# Reading the interface of a minibinder and a monooxygenase reductase

Our starting design is a helical minibinder of 67 residues, set against the reductase component of 4-hydroxyphenylacetate 3-monooxygenase from *Komagataeibacter saccharivorans*.

Starting design: GYSPEQLEKLEIAKNWFVFTVNEQEDAGMTEEQLRRMFRAIARNVGLGGLTEEQFEEQFAEAMSQVN

Target: MTDTNPLKKKFLDAMRSVATPVSVVTTDGPGGRFGLTVSSFNSVSADPPVISVCINQRSPMIAALARNGRMNVNVLTETGGEIASVFAGQAGRFSAFDFACATWARDDAGLPVLDDALSTFSCAITATIPTGSHMVFLCAVESVNSRDAHTLLHYRREFCRPVSILSH

The two are predicted to dock like this:
């Protein structure tokens, strides 16, 4: 790997120290079934409920989402590291991108829902904005399922769990 | 030869593979792990019908595109 853009290196180094929740985006429909680990899930608005997700333009998820029009964002719990690794392209007990690594239900639109998710945001895509190497998706949230658990964080190249400052 | 459908899916698979490998930040993956990743990506895009020789040829080409 010989990319020597100095600003890109500083940017990536800085972002590595920003703890981010880990999610798996899932979709299915005319464009096919795909899952992809992202750390780009963010809230945009609560009224109306809108989220954003950024996905690399080289991912076939882009074409699939364009044809399917919908995505689910499955936010992982602290025990979801293997699932995160599989949908990031790293294999072990399971092949990369293999849905068999977890148990899935289907929502009303027929998209995969991770049974063990912290929360699943079921969404219709309302806008796409190309930006550099990524596509920003704006999504109207149509339903949310959630449970009481701790989120999976990615921080300094490690999977972590949150710990309250007051409970050292 | 490759069919037109195979060629289209190969392009998608190779782009996906190269992106996925380049995002690993020098994770130290072995050639066999990379081969398994490429095979999984091919399956996910519906690419089928390759001989072993064809698969290895396309995997080698994909590896040549990894930065």
């Amino acid at each position: 790997m010989t990319d020597t853009n100095p600003l890109k290196k500083k940017f990536l180094d800085a972002m590595r120290s920003v703890a981010t929740p880990v999610s798996v985006v899932t979709t299915d429909g005319p464009g096919g079934r795909f899952g992809l680990t992202v750390s780009s899930f963010n809230s945009v608005s609560a009224d109306p409920p809108v989220i954003s997700v950024c996905i690399n333009q080289r991912s076939p998820m882009i074409a699939a989402l364009a044809r399917n029009g919908r995505m689910n964002v499955n936010v992982l719990t602290e025990t979801g590291g293997e699932i995160a690794s599989v949908f990031a392209g790293q294999a072990g007990r399971f092949s990369a991108f293999d849905f068999a690594c977890a148990t899935w239900a289907r929502d009303d639109a027929g998209l995969p829902v991770l049974d063990d998710a912290l929360s699943t945001f079921s969404c219709a895509i309302t806008a796409t904005i190309p930006t550099g190497s990524h596509m920003v998706f704006l999504c109207a949230v149509e339903s949310v399922n959630s449970r009481d658990a701790h989120t999976l964080l990615h921080y300094r190249r490690e999977f972590c769990r949150p710990v309250s400052i007051l409970s050292h | 030869g490759y069919s037109p459908e195979q060629l289209e899916k190969l392009e998608i698979a190779k782009n996906w593979f190269v992106f996925t490998v380049n995002e690993q930040e020098d994770a130290g993956m072995t050639e066999e792990q990379l081969r398994r990743m490429f095979r999984a990506i091919a399956r996910n895009v519906g690419l089928g019908g390759l001989t072993e020789e064809q698969f290895e040829e396309q995997f080698a080409e994909a590896m040549s595109q990894v930065n």

From binder helix 1, W16 rests against target F34, P60 and F97, and F19 against target N56 and R58. In the following loop, Q24 hydrogen-bonds to target A88 and Q90, while E25 pairs with target R16 and R157. From helix 2, R36, M37, A40 and I41 meet target G92, G89, A96 and F97, respectively.

All structures and effects of edits here come from computational prediction, not measurement. Each step edits the working design, meaning the best binder so far.

## Step 1: W16H

We shrink the binder ring that lies against target F34, P60 and F97. In the prediction, W16H looks like a far better binder, and it becomes the working design.

H16 keeps those neighbours, but the pose shifts. Binder E8 pairs with target R67, and binder I12 and F19 reach target F34 and P60, while binder E25 loses its salt bridges. The smaller ring probably lets the helix seat more comfortably.

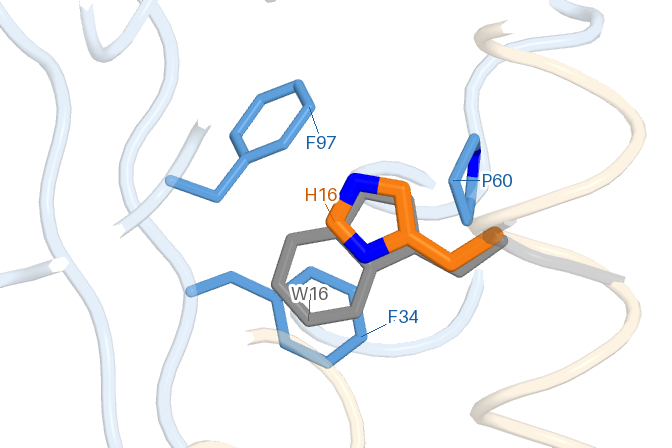
W16H beside target F34, P60 and F97, with the old binder overlaid on the new pose (old side chain gray, new orange, target blue). Here and below, any dashes link polar atoms that lie close in one sampled model; the text follows the consensus of the predictions, so the two can differ.

## Step 2: P4K+A40T

Binder P4 has no stable partner, while A40 touches target D98. The variant is predicted to bind about as well, so the working design stands.

T40 adds a hydrogen bond to target S95, and binder E8 loses its salt bridge. An extra hydrogen bond need not bring a net gain.

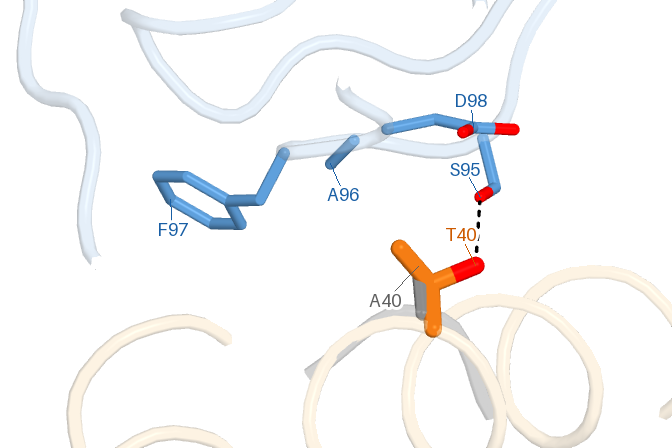
A40T with target S95, A96, F97 and D98.

## Step 3: H16M

A flexible chain replaces the binder ring beside target F34, P60 and F97. The computed result is a large loss of binding, and H16 stays.

No reliable pose emerges. This patch may need the flat, rigid shape that methionine lacks.

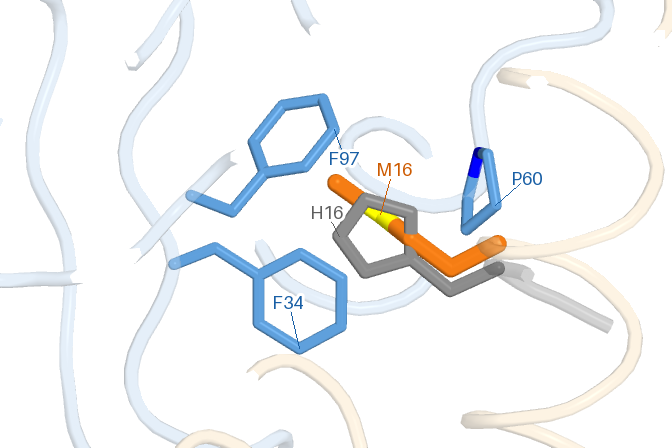
H16M with target F34, P60 and F97.

## Step 4: I12L+T20W+Q33M

Binder I12, T20 and Q33 touch target F34, F97 and A91, respectively. Predicted affinity falls sharply, and the edits are dropped.

The binder's placement becomes uncertain. Tryptophan could crowd target F97, but we cannot separate the three edits.

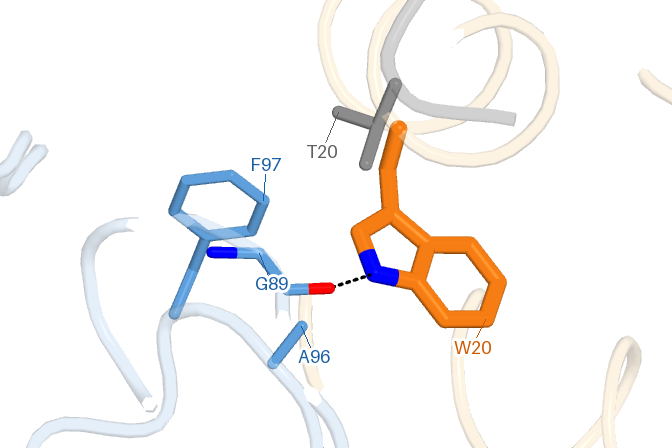
T20W with target G89, A96 and F97.

## Step 5: F19V

Binder F19 lies along target R58, S59 and P60. Valine seems to hurt modelled binding badly and is not kept.

There is no dependable pose to inspect. A short, branched side chain probably cannot cover this loop as a ring does, and valine also suits helices less well.

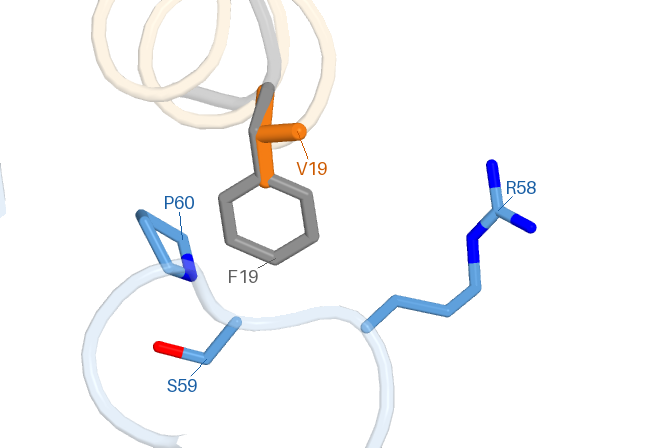
F19V overlaid on the earlier pose, with target R58, S59 and P60.

## Step 6: K9R+M29Y

Binder K9 makes no lasting contact, and loop residue M29 only grazes target G89 and A91. This variant looks like a better binder in the prediction, and both edits carry forward.

Y29 hydrogen-bonds to the backbone of target G89 and leans on A91, while binder E23 gains a salt bridge to target R58. R9 remains unpartnered, making tyrosine the likelier contributor, though neither edit is tested alone.

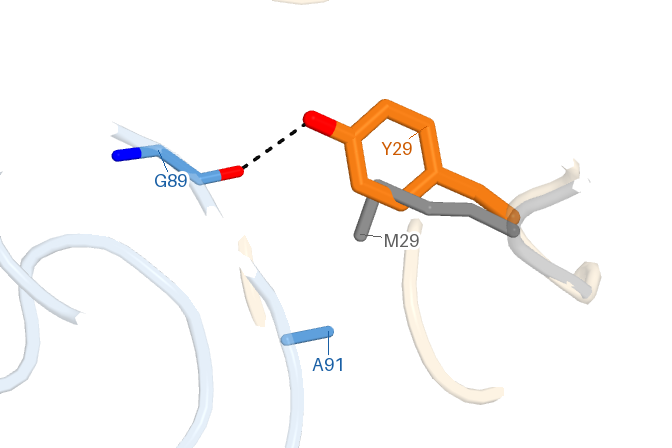
M29Y with target G89 and A91.

## Step 7: F19Y

We add a hydroxyl to the binder ring covering target R58, S59 and P60. Expected binding is about the same, and the working design is unchanged.

Y19 covers the same residues, suggesting that the ring does the work.

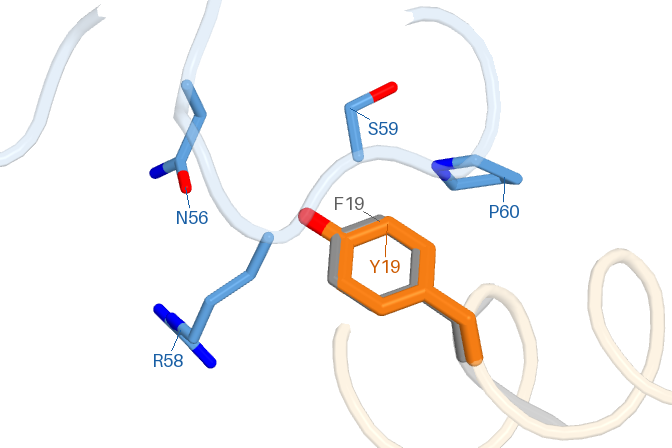
F19Y with target N56, R58, S59 and P60.

## Step 8: F19Y+A60Q

The same edit beside target R58, S59 and P60 now accompanies one at binder A60, which has no regular contact from helix 3. The outcome for predicted binding is essentially no change, and neither is adopted.

Y19 again preserves the packing, and Q60 finds no target partner.

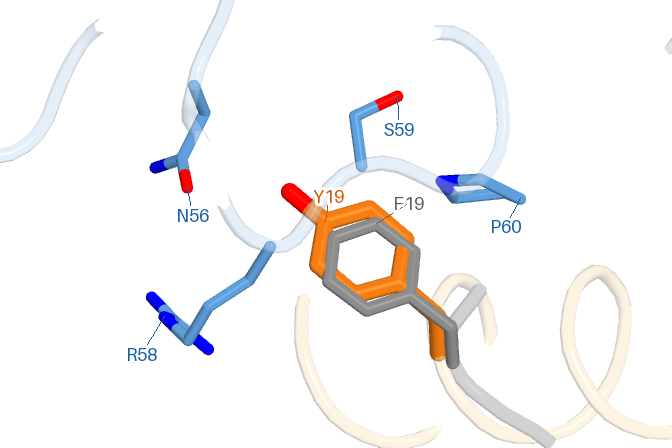
F19Y beside target N56, R58, S59 and P60.

## Step 9: F19Y+Q24N+Q54E

Binder F19 covers target R58, S59 and P60, and Q24 hydrogen-bonds to the target's A88 backbone and touches G89. Binder Q54, in helix 3, has no stable partner. Predicted affinity rises, and all three edits enter the working design.

Y19 keeps its packing, neither N24 nor E54 holds a target contact, and binder R43 loses a salt bridge to target D98. These contacts do not explain the gain.

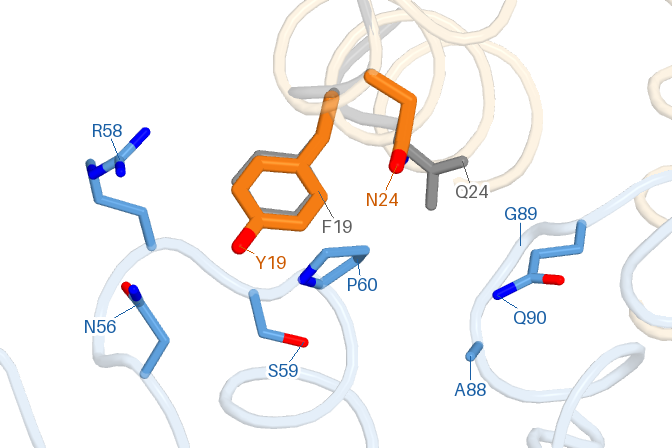
F19Y+Q24N with target N56, R58 to P60, and A88 to Q90.

## Step 10: H16W+Q33E

Binder H16 sits against target F34, P60 and F97, and Q33 against target A91. The pair seems to hurt predicted binding and is set aside.

E33 keeps its contact, and W16 additionally reaches target M61. Binder R43 regains its salt bridge, but binder N44 loses packing and a hydrogen bond with target R33. The larger ring may disturb the seating, consistent with step 1.

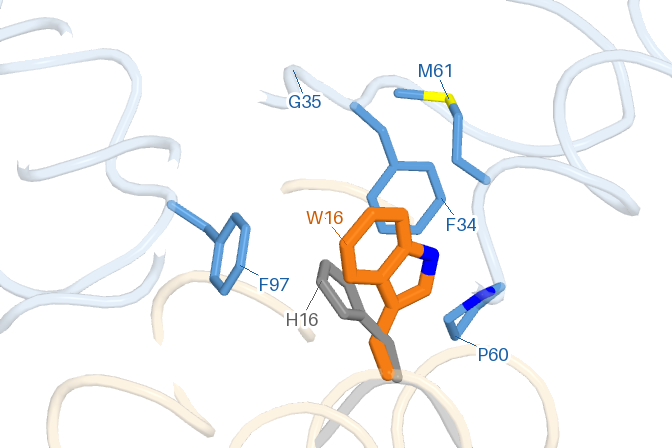
H16W with target F34, G35, P60, M61 and F97.

## Step 11: E8N+I12N

Binder E8 pairs with target R67, and I12 rests on target F34. The modelled variant looks like a worse binder and is not retained.

Both asparagines merely brush target R67. Losing the charge pair, the hydrophobic contact or both could account for this.

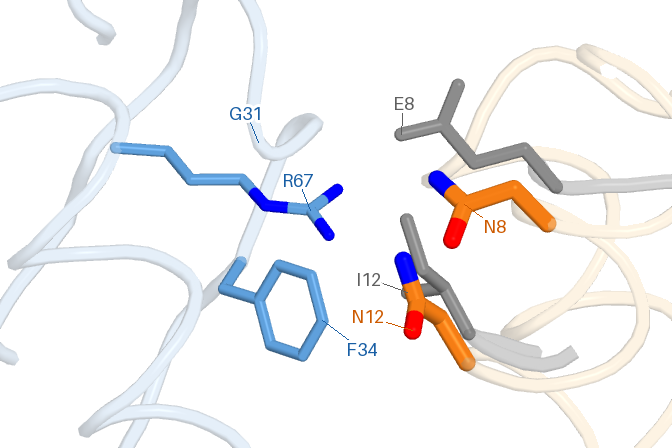
E8N+I12N with target G31, F34 and R67.

## Step 12: E23T+Y29I+M37S

Binder E23 pairs with target R58, Y29 bonds to the target's G89 backbone, and M37 touches target A96. The variant is predicted to bind far worse, so we leave it.

T23 and I29 have no lasting partners, and S37 only skims target S95. Binder I12, H16 and Q33 also lose packing, suggesting a general loosening that we cannot assign to one edit.

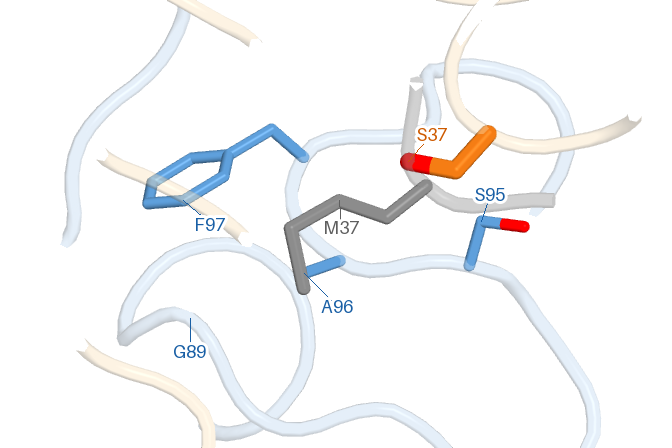
M37S with target G89, S95, A96 and F97.

## Step 13: Y29M+A40T

Binder Y29 bonds to the target's G89 backbone, and A40 meets target D98. Computed binding comes out about level, and the working design stands.

M29 makes only glancing contact, but T40 hydrogen-bonds to target S95. Binder N24 now bonds to the target's G89 backbone, and binder M37 reaches target F97. These additions may offset the missing tyrosine.

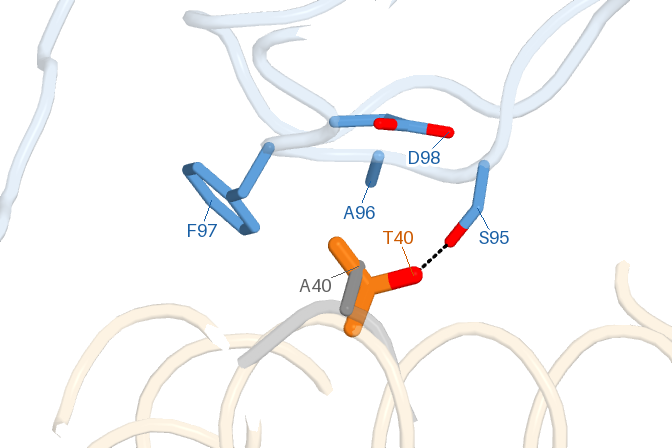
A40T beside target S95, A96, F97 and D98.

## Step 14: A40Y

A large ring replaces the binder methyl group facing target D98. Predicted affinity drops steeply, and A40 stays.

Y40 lies against target S95 and D98 and hydrogen-bonds to the latter, so the contacts alone do not explain the loss. Perhaps this site accommodates threonine but takes tyrosine only with strain.

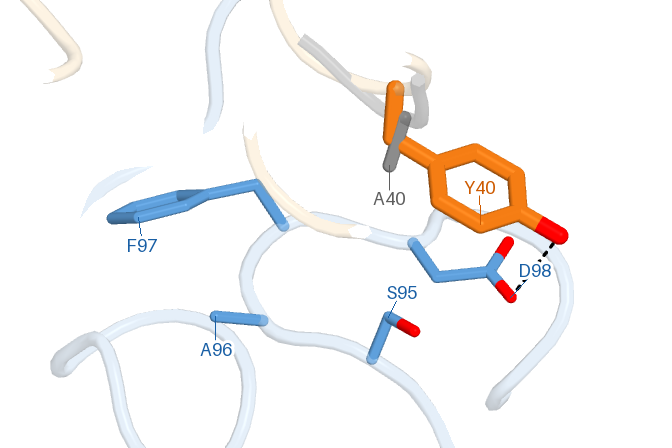
A40Y with target S95, A96, F97 and D98.

## Step 15: R9K+N15D+H16W

Binder R9 and N15 lack regular partners, while H16 meets target F34, P60 and F97. The combination appears to weaken modelled binding and is dropped.

K9 stays free, D15 grazes target P60, and W16 extends to target M61. As in step 10, binder R43 regains its salt bridge while binder N44 loses contacts with target R33. The repetition points toward tryptophan, the shared edit.

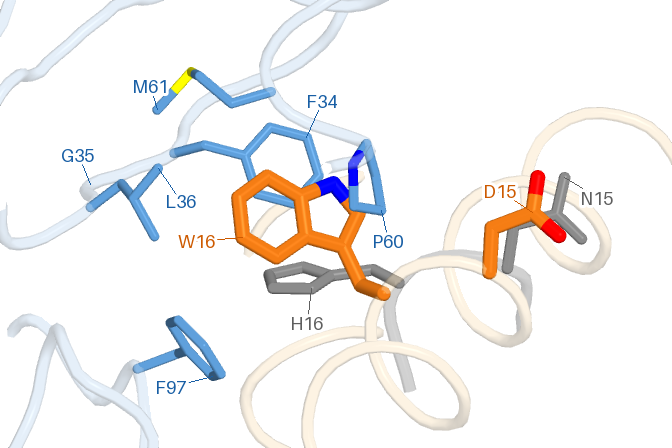
N15D+H16W with target F34 to L36, P60, M61 and F97.

## Step 16: H16I+N44H+V45L

Binder H16 and V45 both touch target F34, with H16 also meeting target P60 and F97. Binder N44 hydrogen-bonds to target R33 and the F97 backbone, and lies against target F99. This variant looks like a far worse binder in the prediction and is not kept.

No trustworthy pose results. Plausible causes include losing the ring at binder position 16 and disrupting the asparagine's bonds.

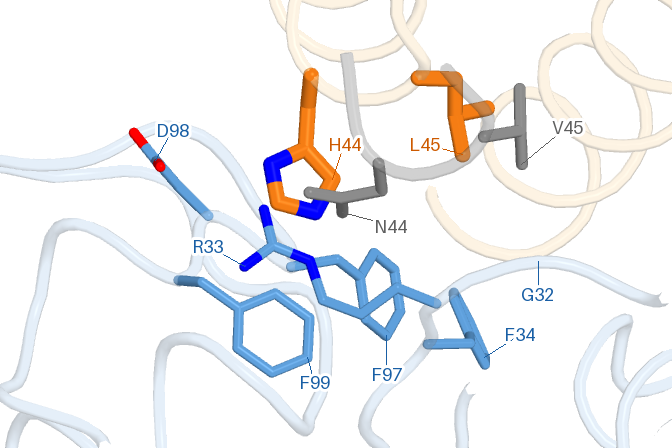
N44H+V45L with target G32 to F34 and F97 to F99.

## Step 17: E8D+Y29T+N44Y

All three binder residues make polar contacts: E8 with target R67, Y29 with target G89, and N44 with target R33 and F97. The variant is expected to bind much more weakly, and the working design stands.

Its pose is unresolved. The shorter side chains may fail to reach their partners, while Y44 may be too bulky.

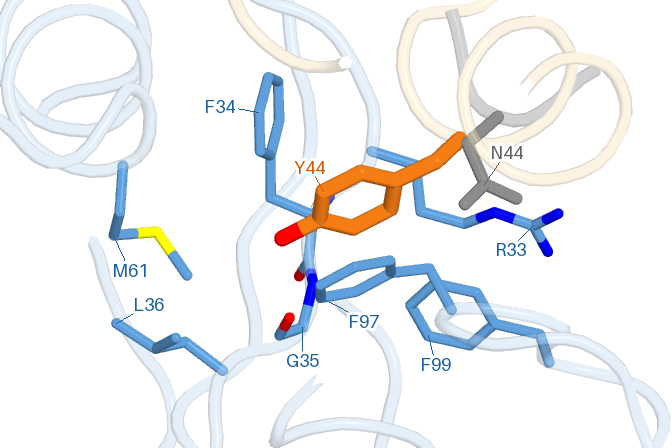
N44Y overlaid on the earlier pose, with target R33 to L36, M61, F97 and F99.

## Step 18: I12W+Y19Q+R36H

Binder I12 touches target F34, Y19 covers target R58 to P60, and R36 bonds through its backbone to target S95. The computed outcome is a large loss of binding, and the edits are discarded.

The binder cannot be placed reliably. Removing its ring at position 19 echoes step 5, although crowding by W12 could also contribute.

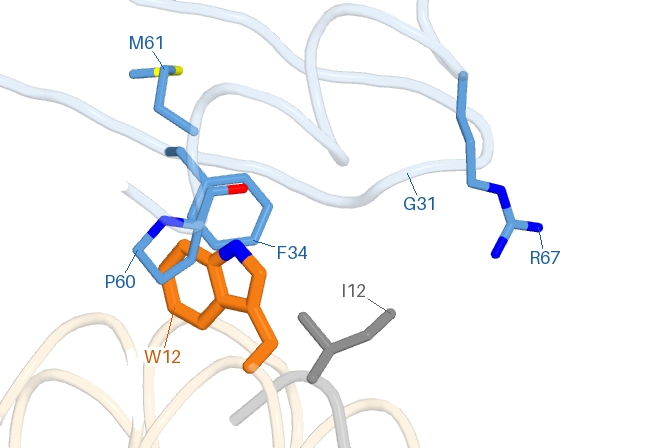
I12W with target G31, F34, P60, M61 and R67.

## Step 19: I12L+N44W+V45I

Binder I12 and V45 rest on target F34, while N44 links target R33 and F97. These edits seem to hurt predicted binding severely and are not carried forward.

Again the pose is uncertain. N44W is the most drastic chemical change, but reshaping the side chains around target F34 may matter too.

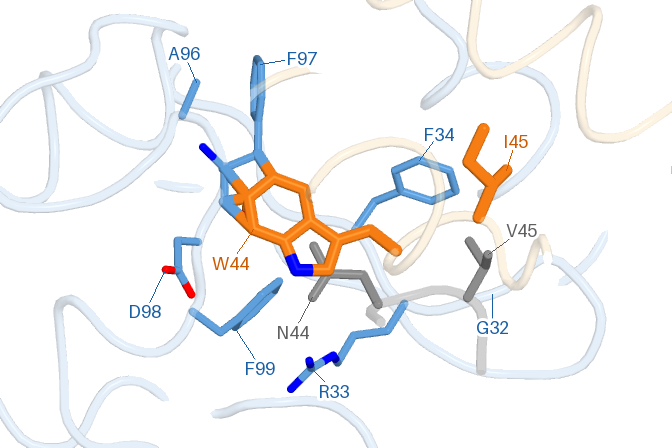
N44W+V45I with target G32 to F34 and A96 to F99.

## The resulting design: K9R+W16H+F19Y+Q24N+M29Y+Q54E

The step 9 variant ranks highest in the series. Its interface is modelled with confidence, and its predicted binding is far better than that of the start.

Final design: GYSPEQLERLEIAKNHFVYTVNENEDAGYTEEQLRRMFRAIARNVGLGGLTEEEFEEQFAEAMSQVN

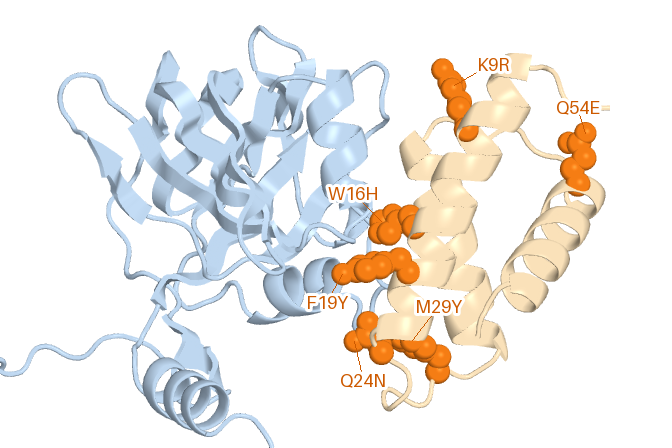
The final complex, with the target pale blue, the binder pale orange and side chains that differ from the start as orange spheres.

## What this target wants from a binder

The predictions favor close packing around target F34, P60 and F97. The clearest preferences on the binder are histidine's compact ring at position 16, phenylalanine or tyrosine at 19, and a small residue at 40. Binder I12, T20, I41 and V45 complete the packing on the two target phenylalanines.

Polar contacts surround this patch. Binder E8 and E23 pair with target R67 and R58, binder Y29 bonds to target G89, and binder N44 links target R33 and F97. Their individual importance is less certain because they change only alongside other residues, and the E8 and Y29 contacts can each be lost without a net predicted cost.

On the binder, the predictions argue against tryptophan or methionine at 16, valine at 19 and tyrosine at 40. They also favor keeping asparagine at 44, since every combination that puts a ring there fares far worse.